The target is a DsrE family protein from the Terrabacteria group.

Target sequence: MAVITVKVSGAPYGSEAFYNTMRFVLAALSEGHEVNVFLLGDAVAAARKGQETPEFPGLLEGAMPNAEELLKSAIRMGARVKACGVCCKQRAITQEDMVEGCSIGSMKDLANWIVYSDKSVDF

Starting binder sequence: QNFYELEEEIEDMYDYHRDNGLSFEAFRREIVKFLDRVKNDPEMQKYYTVLKHHAYMKLFKFLNQ

Predicted structure:
């Protein structure tokens, strides 16, 4: 069992970066590790409430899971999640706009998480 | 069965259907069976949302090849 800090900065849509980040986070949690997730830059948008993605009739039943749902899944499994406050301000995202279990944090919070983690990984 | 093994099942289904020239509908049906198994299994159901996303990505990839 280890403590892992994960930084992600890529946009939650339009690339696979956030999706691959959440895959890693779930894998680490499933192995019994503690996982901290720090959202930077465009990735802070993943924490917004009320994201809706389309249904694709003929593929699978229901809407495609979205970045909010992926993040919520990680939180339910025990991930600790913070979003960069400056990045949120730059994108007009407030604490009230974010899903339960995600809080605004600072570069100081990120630095402390990295210093007190066994490993860190960037996406 | 752990999360890694479940992800590999999706990749194996994708590779098998691609490599053997099987139809999208054949691949989709196998994916649906797999996701139903995950959803209804107390040990695996916690992975359902992420595995469904993984499945969507492979279905899109199959259609676009």
């Amino acid at each position: 069992m280890a403590v892992i800090t994960v930084k992600v900065s890529g946009a939650p849509y339009g690339s696979e970066a956030f999706y691959n980040t959440m895959r890693f986070v779930l894998a680490a949690l499933s192995e019994g590790h503690e996982v901290n997730v720090f959202l930077l830059g465009d990735a802070v948008a993943a924490a917004r409430k009320g994201q809706e993605t389309p249904e694709f009739p003929g593929l699978l039943e229901g809407a495609m899971p979205n970045a909010e749902e992926l993040l919520k899944s990680a939180i339910r499994m025990g991930a600790r999640v913070k979003a960069c406050g400056v990045c949120c301000k730059q994108r007009a995202i407030t604490q009230e706009d974010m899903v339960e279990g995600c809080s605004i944090g600072s570069m100081k919070d990120l630095a402390n998480w990295i210093v007190y983690s066994d490993k860190s990984v960037d996406f | 069965q752990n999360f890694y093994e479940l992800e590999e099942e999706i990749e194996d289904m994708y590779d098998y259907h691609r490599d053997n020239g099987l139809s999208f509908e054949a691949f989709r049906r196998e994916i649906v069976k797999f996701l139903d198994r995950v959803k209804n299994d107390p040990e695996m159901q916690k992975y359902y949302t992420v595995l469904k996303h993984h499945a969507y990505m492979k279905l899109f990839k199959f259609l676009n090849q």

All structures and binding outcomes here are computational predictions, and none came from an assay.

## Trial 1: Phe60Leu

Phe60, in the binder's third helix, packed against the target's Phe56, Leu59 and Met64. Judged against the starting design, the Phe60Leu variant's predicted hold was neither firmer nor looser. Leucine reached only target Leu59, and a few neighbouring contacts shifted, suggesting that the ring's extra reach was dispensable. The starting design remained the incumbent.

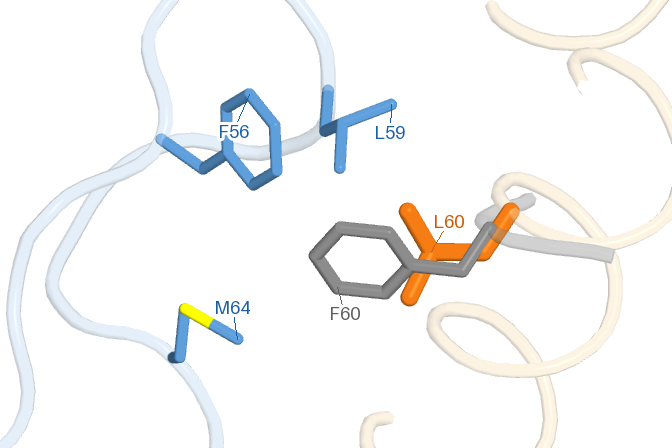
Phe60Leu, with the old side chain in gray, the new one in orange and the target's Phe56, Leu59 and Met64 in blue. Here and below, any dashes link polar atoms that lie close in one sampled model; the text follows the consensus of the predictions, so the two can differ.

## Trial 2: Arg28Val

Arg28, in the binder's second helix, rested against Leu59 in a target loop. Carrying Arg28Val, the binder was predicted to bind worse than the incumbent. It could not be placed reliably on the target, so any explanation is tentative, but valine may have been too short to replace arginine's long side chain.

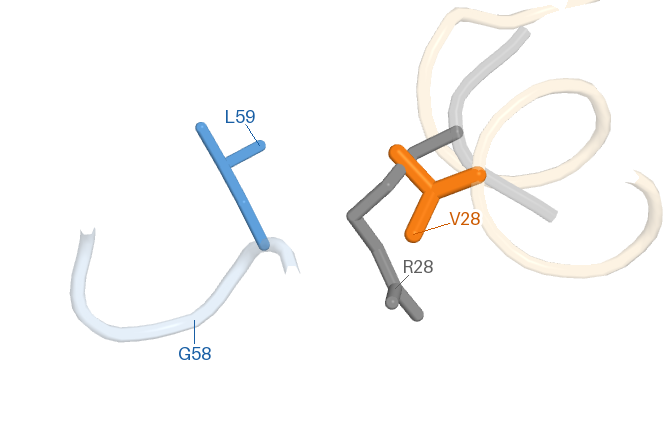
Arg28Val beside target Gly58 and Leu59.

## Trial 3: Leu35Val

Leu35, also in the binder's second helix, packed against target Leu60. Leu35Val seemed to leave predicted affinity intact. The shorter valine only grazed Leu60, so close packing here probably contributed little. The substitution was not kept.

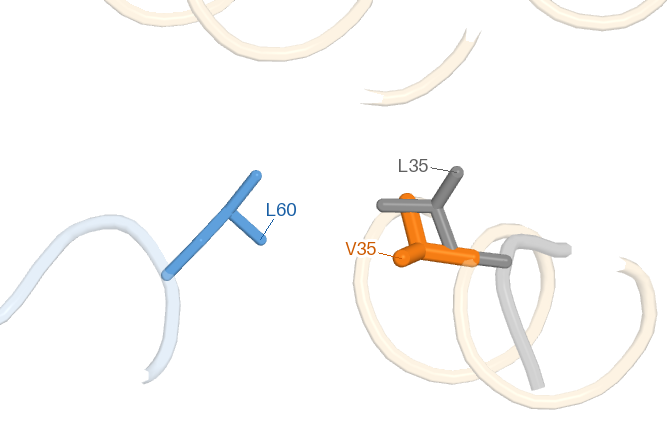
Leu35Val beside target Leu60.

## Trial 4: Arg28Leu

Binder Arg28, which lay against target Leu59, was next replaced with leucine. The Arg28Leu variant's modelled hold was far looser than the incumbent's. No dependable bound arrangement emerged. Leucine would ordinarily suit a hydrophobic partner, so arginine may have supplied something beyond packing, such as reach or positive charge.

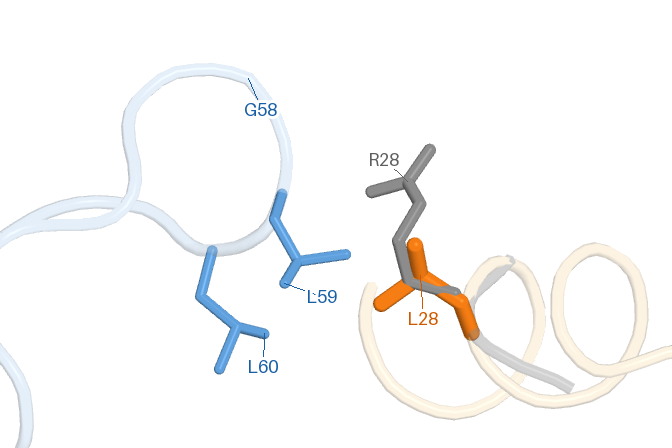
Arg28Leu near target Gly58, Leu59 and Leu60.

## Trial 5: Tyr56Arg

Tyr56, in the binder's third helix, nestled against the target loop at Phe56, Leu59, Leu60, Ala63, Met64 and Pro65, and hydrogen-bonded to the backbone of target Leu60 and Gly62. With Tyr56Arg, the binder was expected to bind worse than the incumbent. Its position on the target became uncertain. A flexible, charged side chain was probably a poor replacement for a flat ring among these hydrophobic residues.

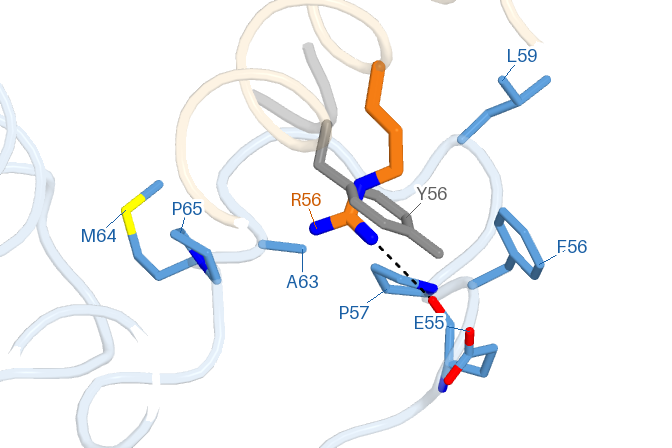
Tyr56Arg with nearby target residues, including Phe56, Leu59, Met64 and Pro65.

## Trial 6: Phe60Tyr

This trial added a hydroxyl to binder Phe60, the ring that met the target's Phe56, Leu59 and Met64. Phe60Tyr appeared to leave computed affinity about where it was. Tyrosine merely brushed target Leu59, and binder Tyr56 lost its hydrogen bonds to the target backbone, while binder Lys46 and Lys52 picked up packing on target Met77 and Leu60, respectively. Those gains may have offset the losses, and the incumbent stayed.

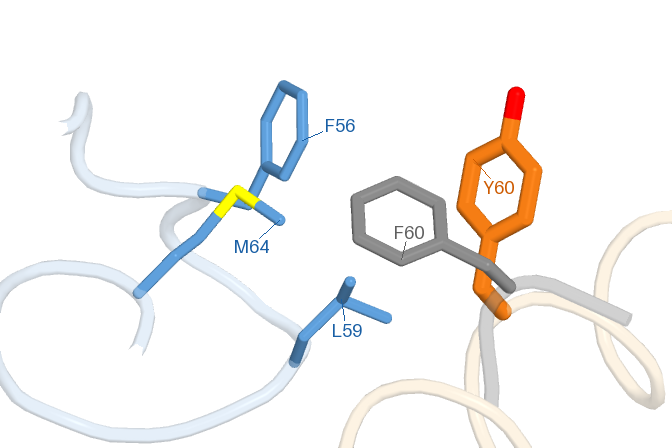
Phe60Tyr beside target Phe56, Leu59 and Met64.

## Trial 7: Tyr56Asp

Aspartate replaced binder Tyr56, which both packed into the target loop and hydrogen-bonded to its backbone. Against the incumbent, the Tyr56Asp variant's predicted grip was looser. The modelling did not settle on a trustworthy complex. Aspartate presumably left much of the ring's space empty and brought a charge into nonpolar surroundings.

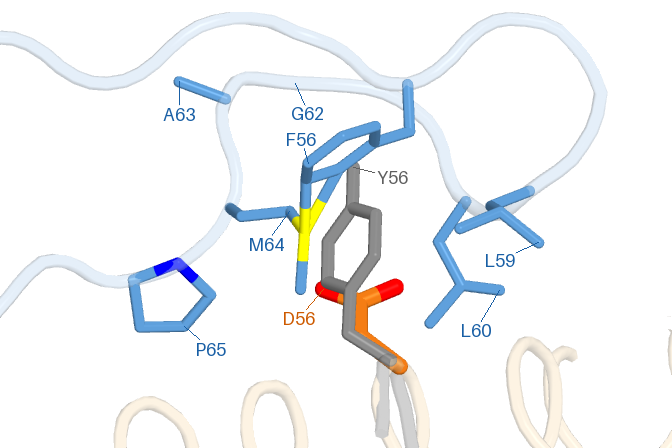
Tyr56Asp with nearby target residues, including Phe56, Leu60, Gly62 and Met64.

## Trial 8: Arg28Glu

This substitution reversed the charge of binder Arg28, the neighbour of target Leu59. Carrying Arg28Glu, the binder was computed to bind worse than the incumbent. Its placement was again unreliable. Valine, leucine and glutamate are all shorter than arginine and lack its positive charge, so either property could have mattered. The contact with Leu59 alone did not explain this sensitivity.

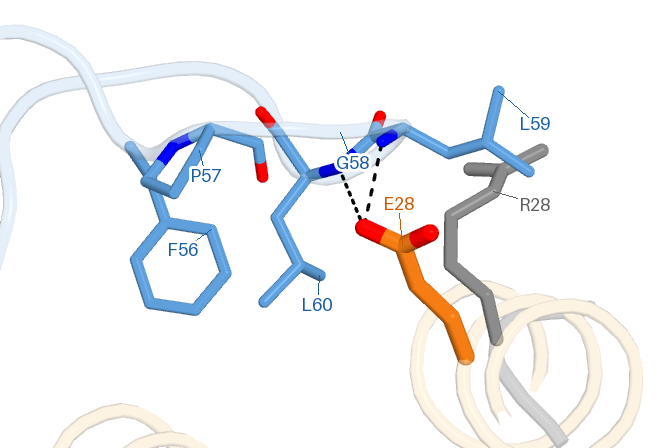
Arg28Glu near the target stretch from Phe56 to Leu60.

## Trial 9: Tyr56Trp

Binder Tyr56, with its broad packing and backbone hydrogen bonds in the target loop, was exchanged for tryptophan. Tyr56Trp seemed to preserve predicted affinity. Tryptophan still packed against the target's Phe56, Leu59, Leu60, Met64 and Pro65, but gave up the Ala63 contact and the hydrogen bonds. Taken with arginine and aspartate, this suggested that a large aromatic surface mattered more than the hydroxyl. The incumbent kept its tyrosine.

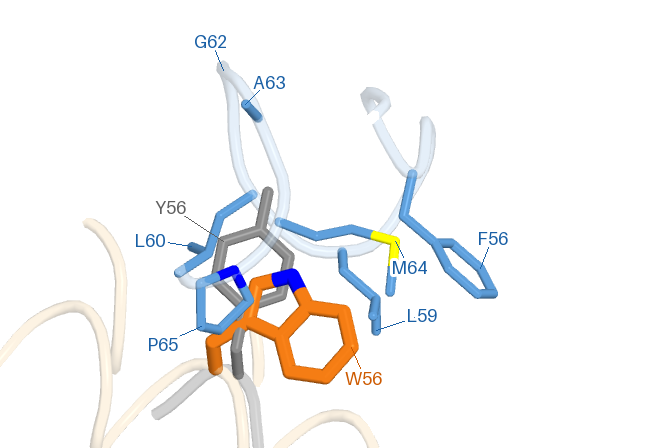
Tyr56Trp with nearby target residues, including Phe56, Leu59, Leu60, Met64 and Pro65.

## Trial 10: His53Met

His53, in the binder's third helix, packed against the target's Tyr19, Met64, Pro65 and Leu70. The His53Met variant's modelled hold was firmer than the incumbent's. Methionine kept the Tyr19, Met64 and Pro65 contacts but not Leu70. Elsewhere, binder Val50 gained packing on target Arg23 and binder Lys52 on target Leu60, while binder Tyr56 lost target Ala63. A long, flexible, nonpolar side chain probably fitted this hydrophobic patch better than a polar ring. This variant became the incumbent.

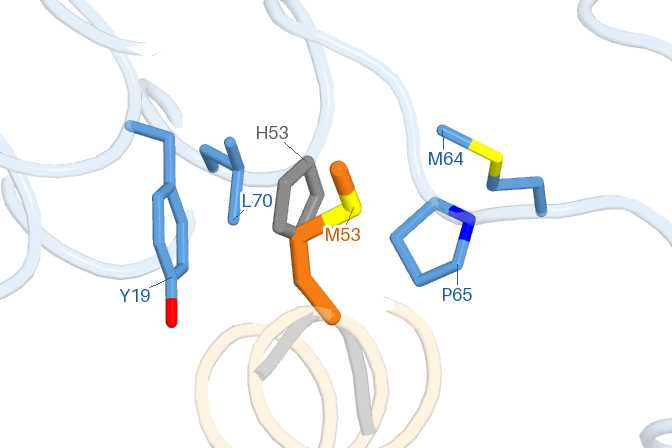
His53Met among target Tyr19, Met64, Pro65 and Leu70.

## Trial 11: Tyr47Val

Binder Tyr47 lay against Ser30 and Met77, both in target helices. With Tyr47Val, the binder was predicted to bind worse than the incumbent. Valine made no lasting contact with the target, probably because it was too short to span the gap that the ring had filled.

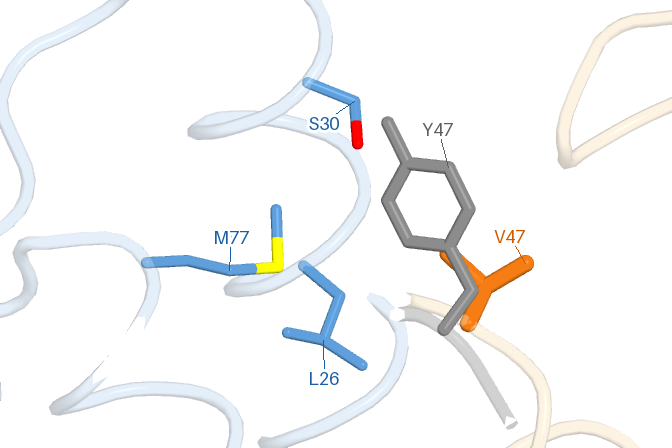
Tyr47Val near target Leu26, Ser30 and Met77.

## Trial 12: Val50Ile

Val50, in the binder's third helix, packed against the target's Arg23, Leu26 and Leu70. Val50Ile appeared to leave expected affinity essentially unchanged. Isoleucine kept those contacts and also reached target Tyr19. The site seemed to have room for another methylene group without rewarding it, and valine was retained.

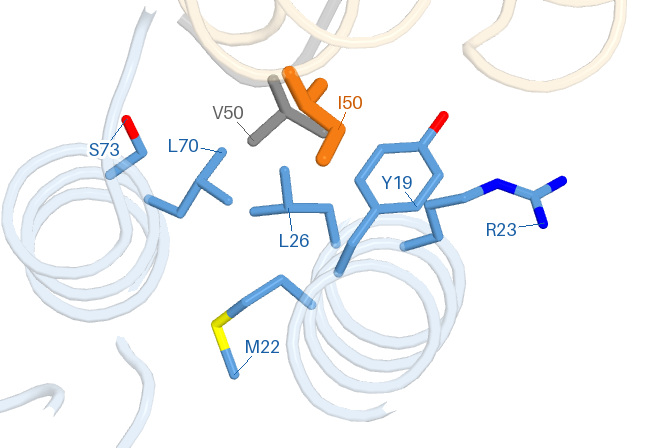
Val50Ile with nearby target residues, including Tyr19, Arg23, Leu26 and Leu70.

## Trial 13: Leu59Tyr

The binder's own Leu59, in its third helix, packed against the target's Leu59 and Leu60. Compared with the incumbent, the Leu59Tyr variant's predicted hold was far looser. No credible docked position was found. A longer, rigid ring with a polar tip may have crowded this leucine cluster or disturbed the binder's own packing.

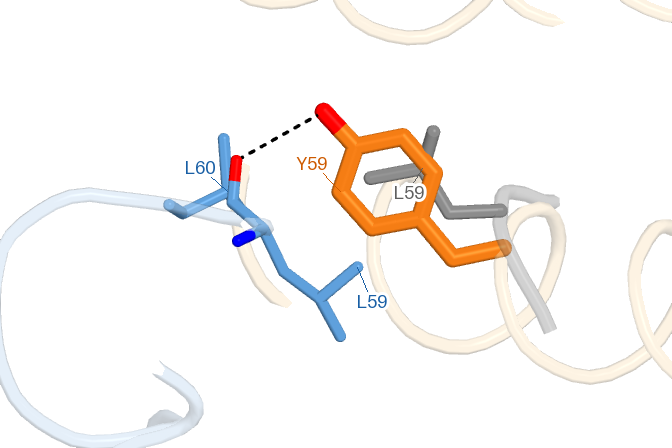
Binder substitution Leu59Tyr beside target Leu59 and Leu60.

## Trial 14: Ala55Leu

Ala55, in the binder's third helix, made only glancing contact with target Leu60. Carrying Ala55Leu, the binder was modelled as binding worse than the incumbent. Leucine found no stable partner on the target. Binder Ile31 gained packing on target Leu60, but losses included binder Val50's contact with target Arg23 and binder His54's hydrogen bond to target Tyr19. The added bulk may have nudged the helix out of position.

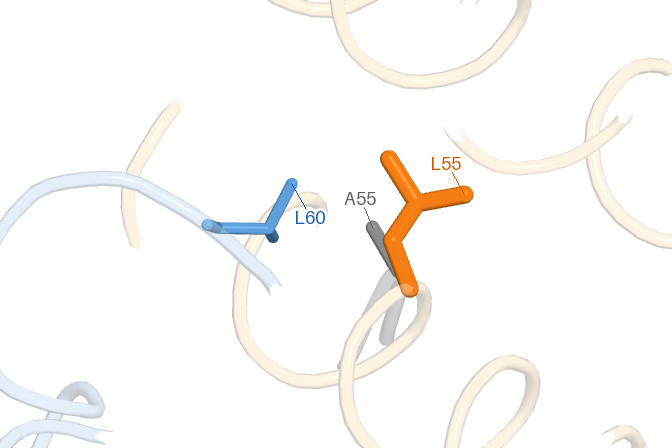
Ala55Leu beside target Leu60.

## Trial 15: His54Asp

His54, in the binder's third helix, packed against target Tyr19 and hydrogen-bonded to it. His54Asp seemed to enhance predicted affinity greatly. Aspartate preserved both interactions and added a salt bridge to target Arg23, which already paired with binder Glu7. Setting a negative charge beside that arginine without sacrificing the hydrogen bond was the likely source of the gain. The variant, carrying Met53 and Asp54, became the incumbent.

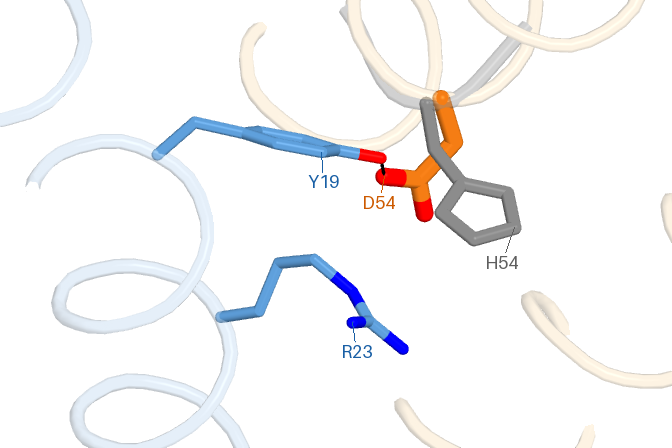
His54Asp beside target Tyr19 and Arg23.

## Trial 16: Phe24Met

Phe24, in the binder's second helix, rested on target Leu59. The Phe24Met variant's computed hold was about as firm as the incumbent's. Methionine only skimmed that leucine, and binder Leu59 also lost contact with it. An aromatic ring was apparently not essential here, but the substitution offered no advantage and was dropped.

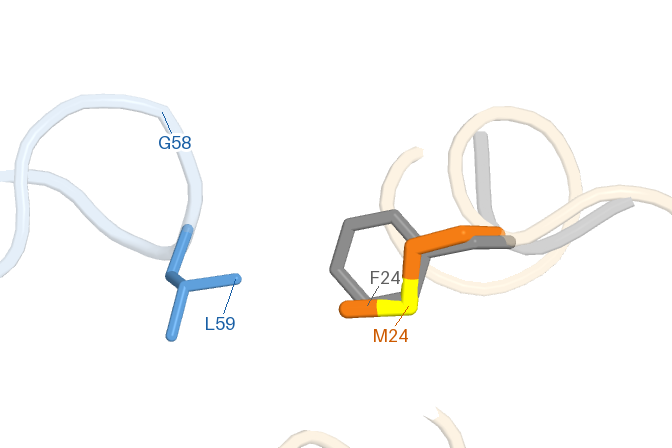
Phe24Met beside target Gly58 and Leu59.

## Trial 17: Met53Thr

Binder Met53, introduced in trial 10, packed against the target's Tyr19, Met64 and Pro65. With Met53Thr, the binder was predicted to bind far worse than the incumbent. Threonine touched only Tyr19. Binder Phe60 also lost target Met64, although binder Thr49 gained target Pro65. Both histidine and methionine had bridged from the target's helix to its loop, and threonine was probably too short to do so.

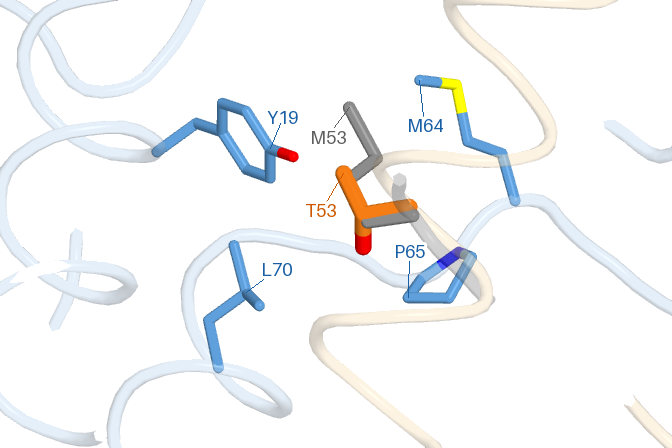
Met53Thr among target Tyr19, Met64, Pro65 and Leu70.

## The final design

The best design carried His53Met and His54Asp. It was predicted to bind far better than the starting design, and its interface was modelled with confidence.

Final binder sequence: QNFYELEEEIEDMYDYHRDNGLSFEAFRREIVKFLDRVKNDPEMQKYYTVLKMDAYMKLFKFLNQ

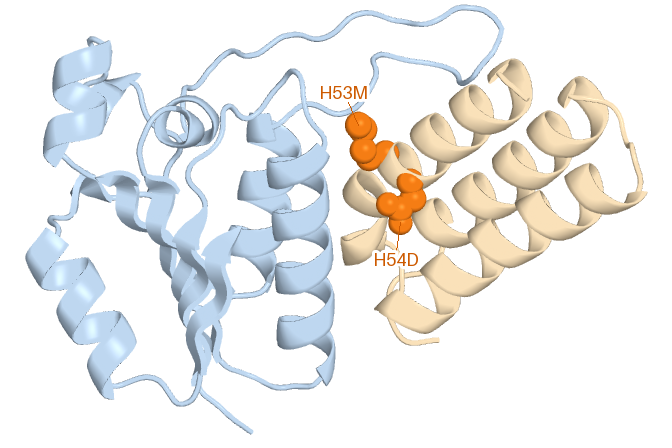
The final complex, with the target in pale blue, the binder in pale orange and the substituted side chains as orange spheres.

## What the predictions favored

The binder's third helix carried most of the interface. The predictions favored an acidic residue at position 54, pairing with target Arg23 while hydrogen-bonding to target Tyr19, and a long nonpolar side chain at 53, spanning target Tyr19, Met64 and Pro65. They also favored a large aromatic at binder position 56 against the target loop, and tyrosine at 47 to reach target Ser30 and Met77. Binder Leu59, Ala55 and Arg28 each outperformed the replacements tried, although the reason for arginine remained unclear.

Binder positions 24, 35, 50 and 60 tolerated conservative substitutions without predicted gain. The choices to avoid were short side chains at 47 and 53, charged ones at 56, added bulk at 55 and 59, and valine, leucine or glutamate at 28.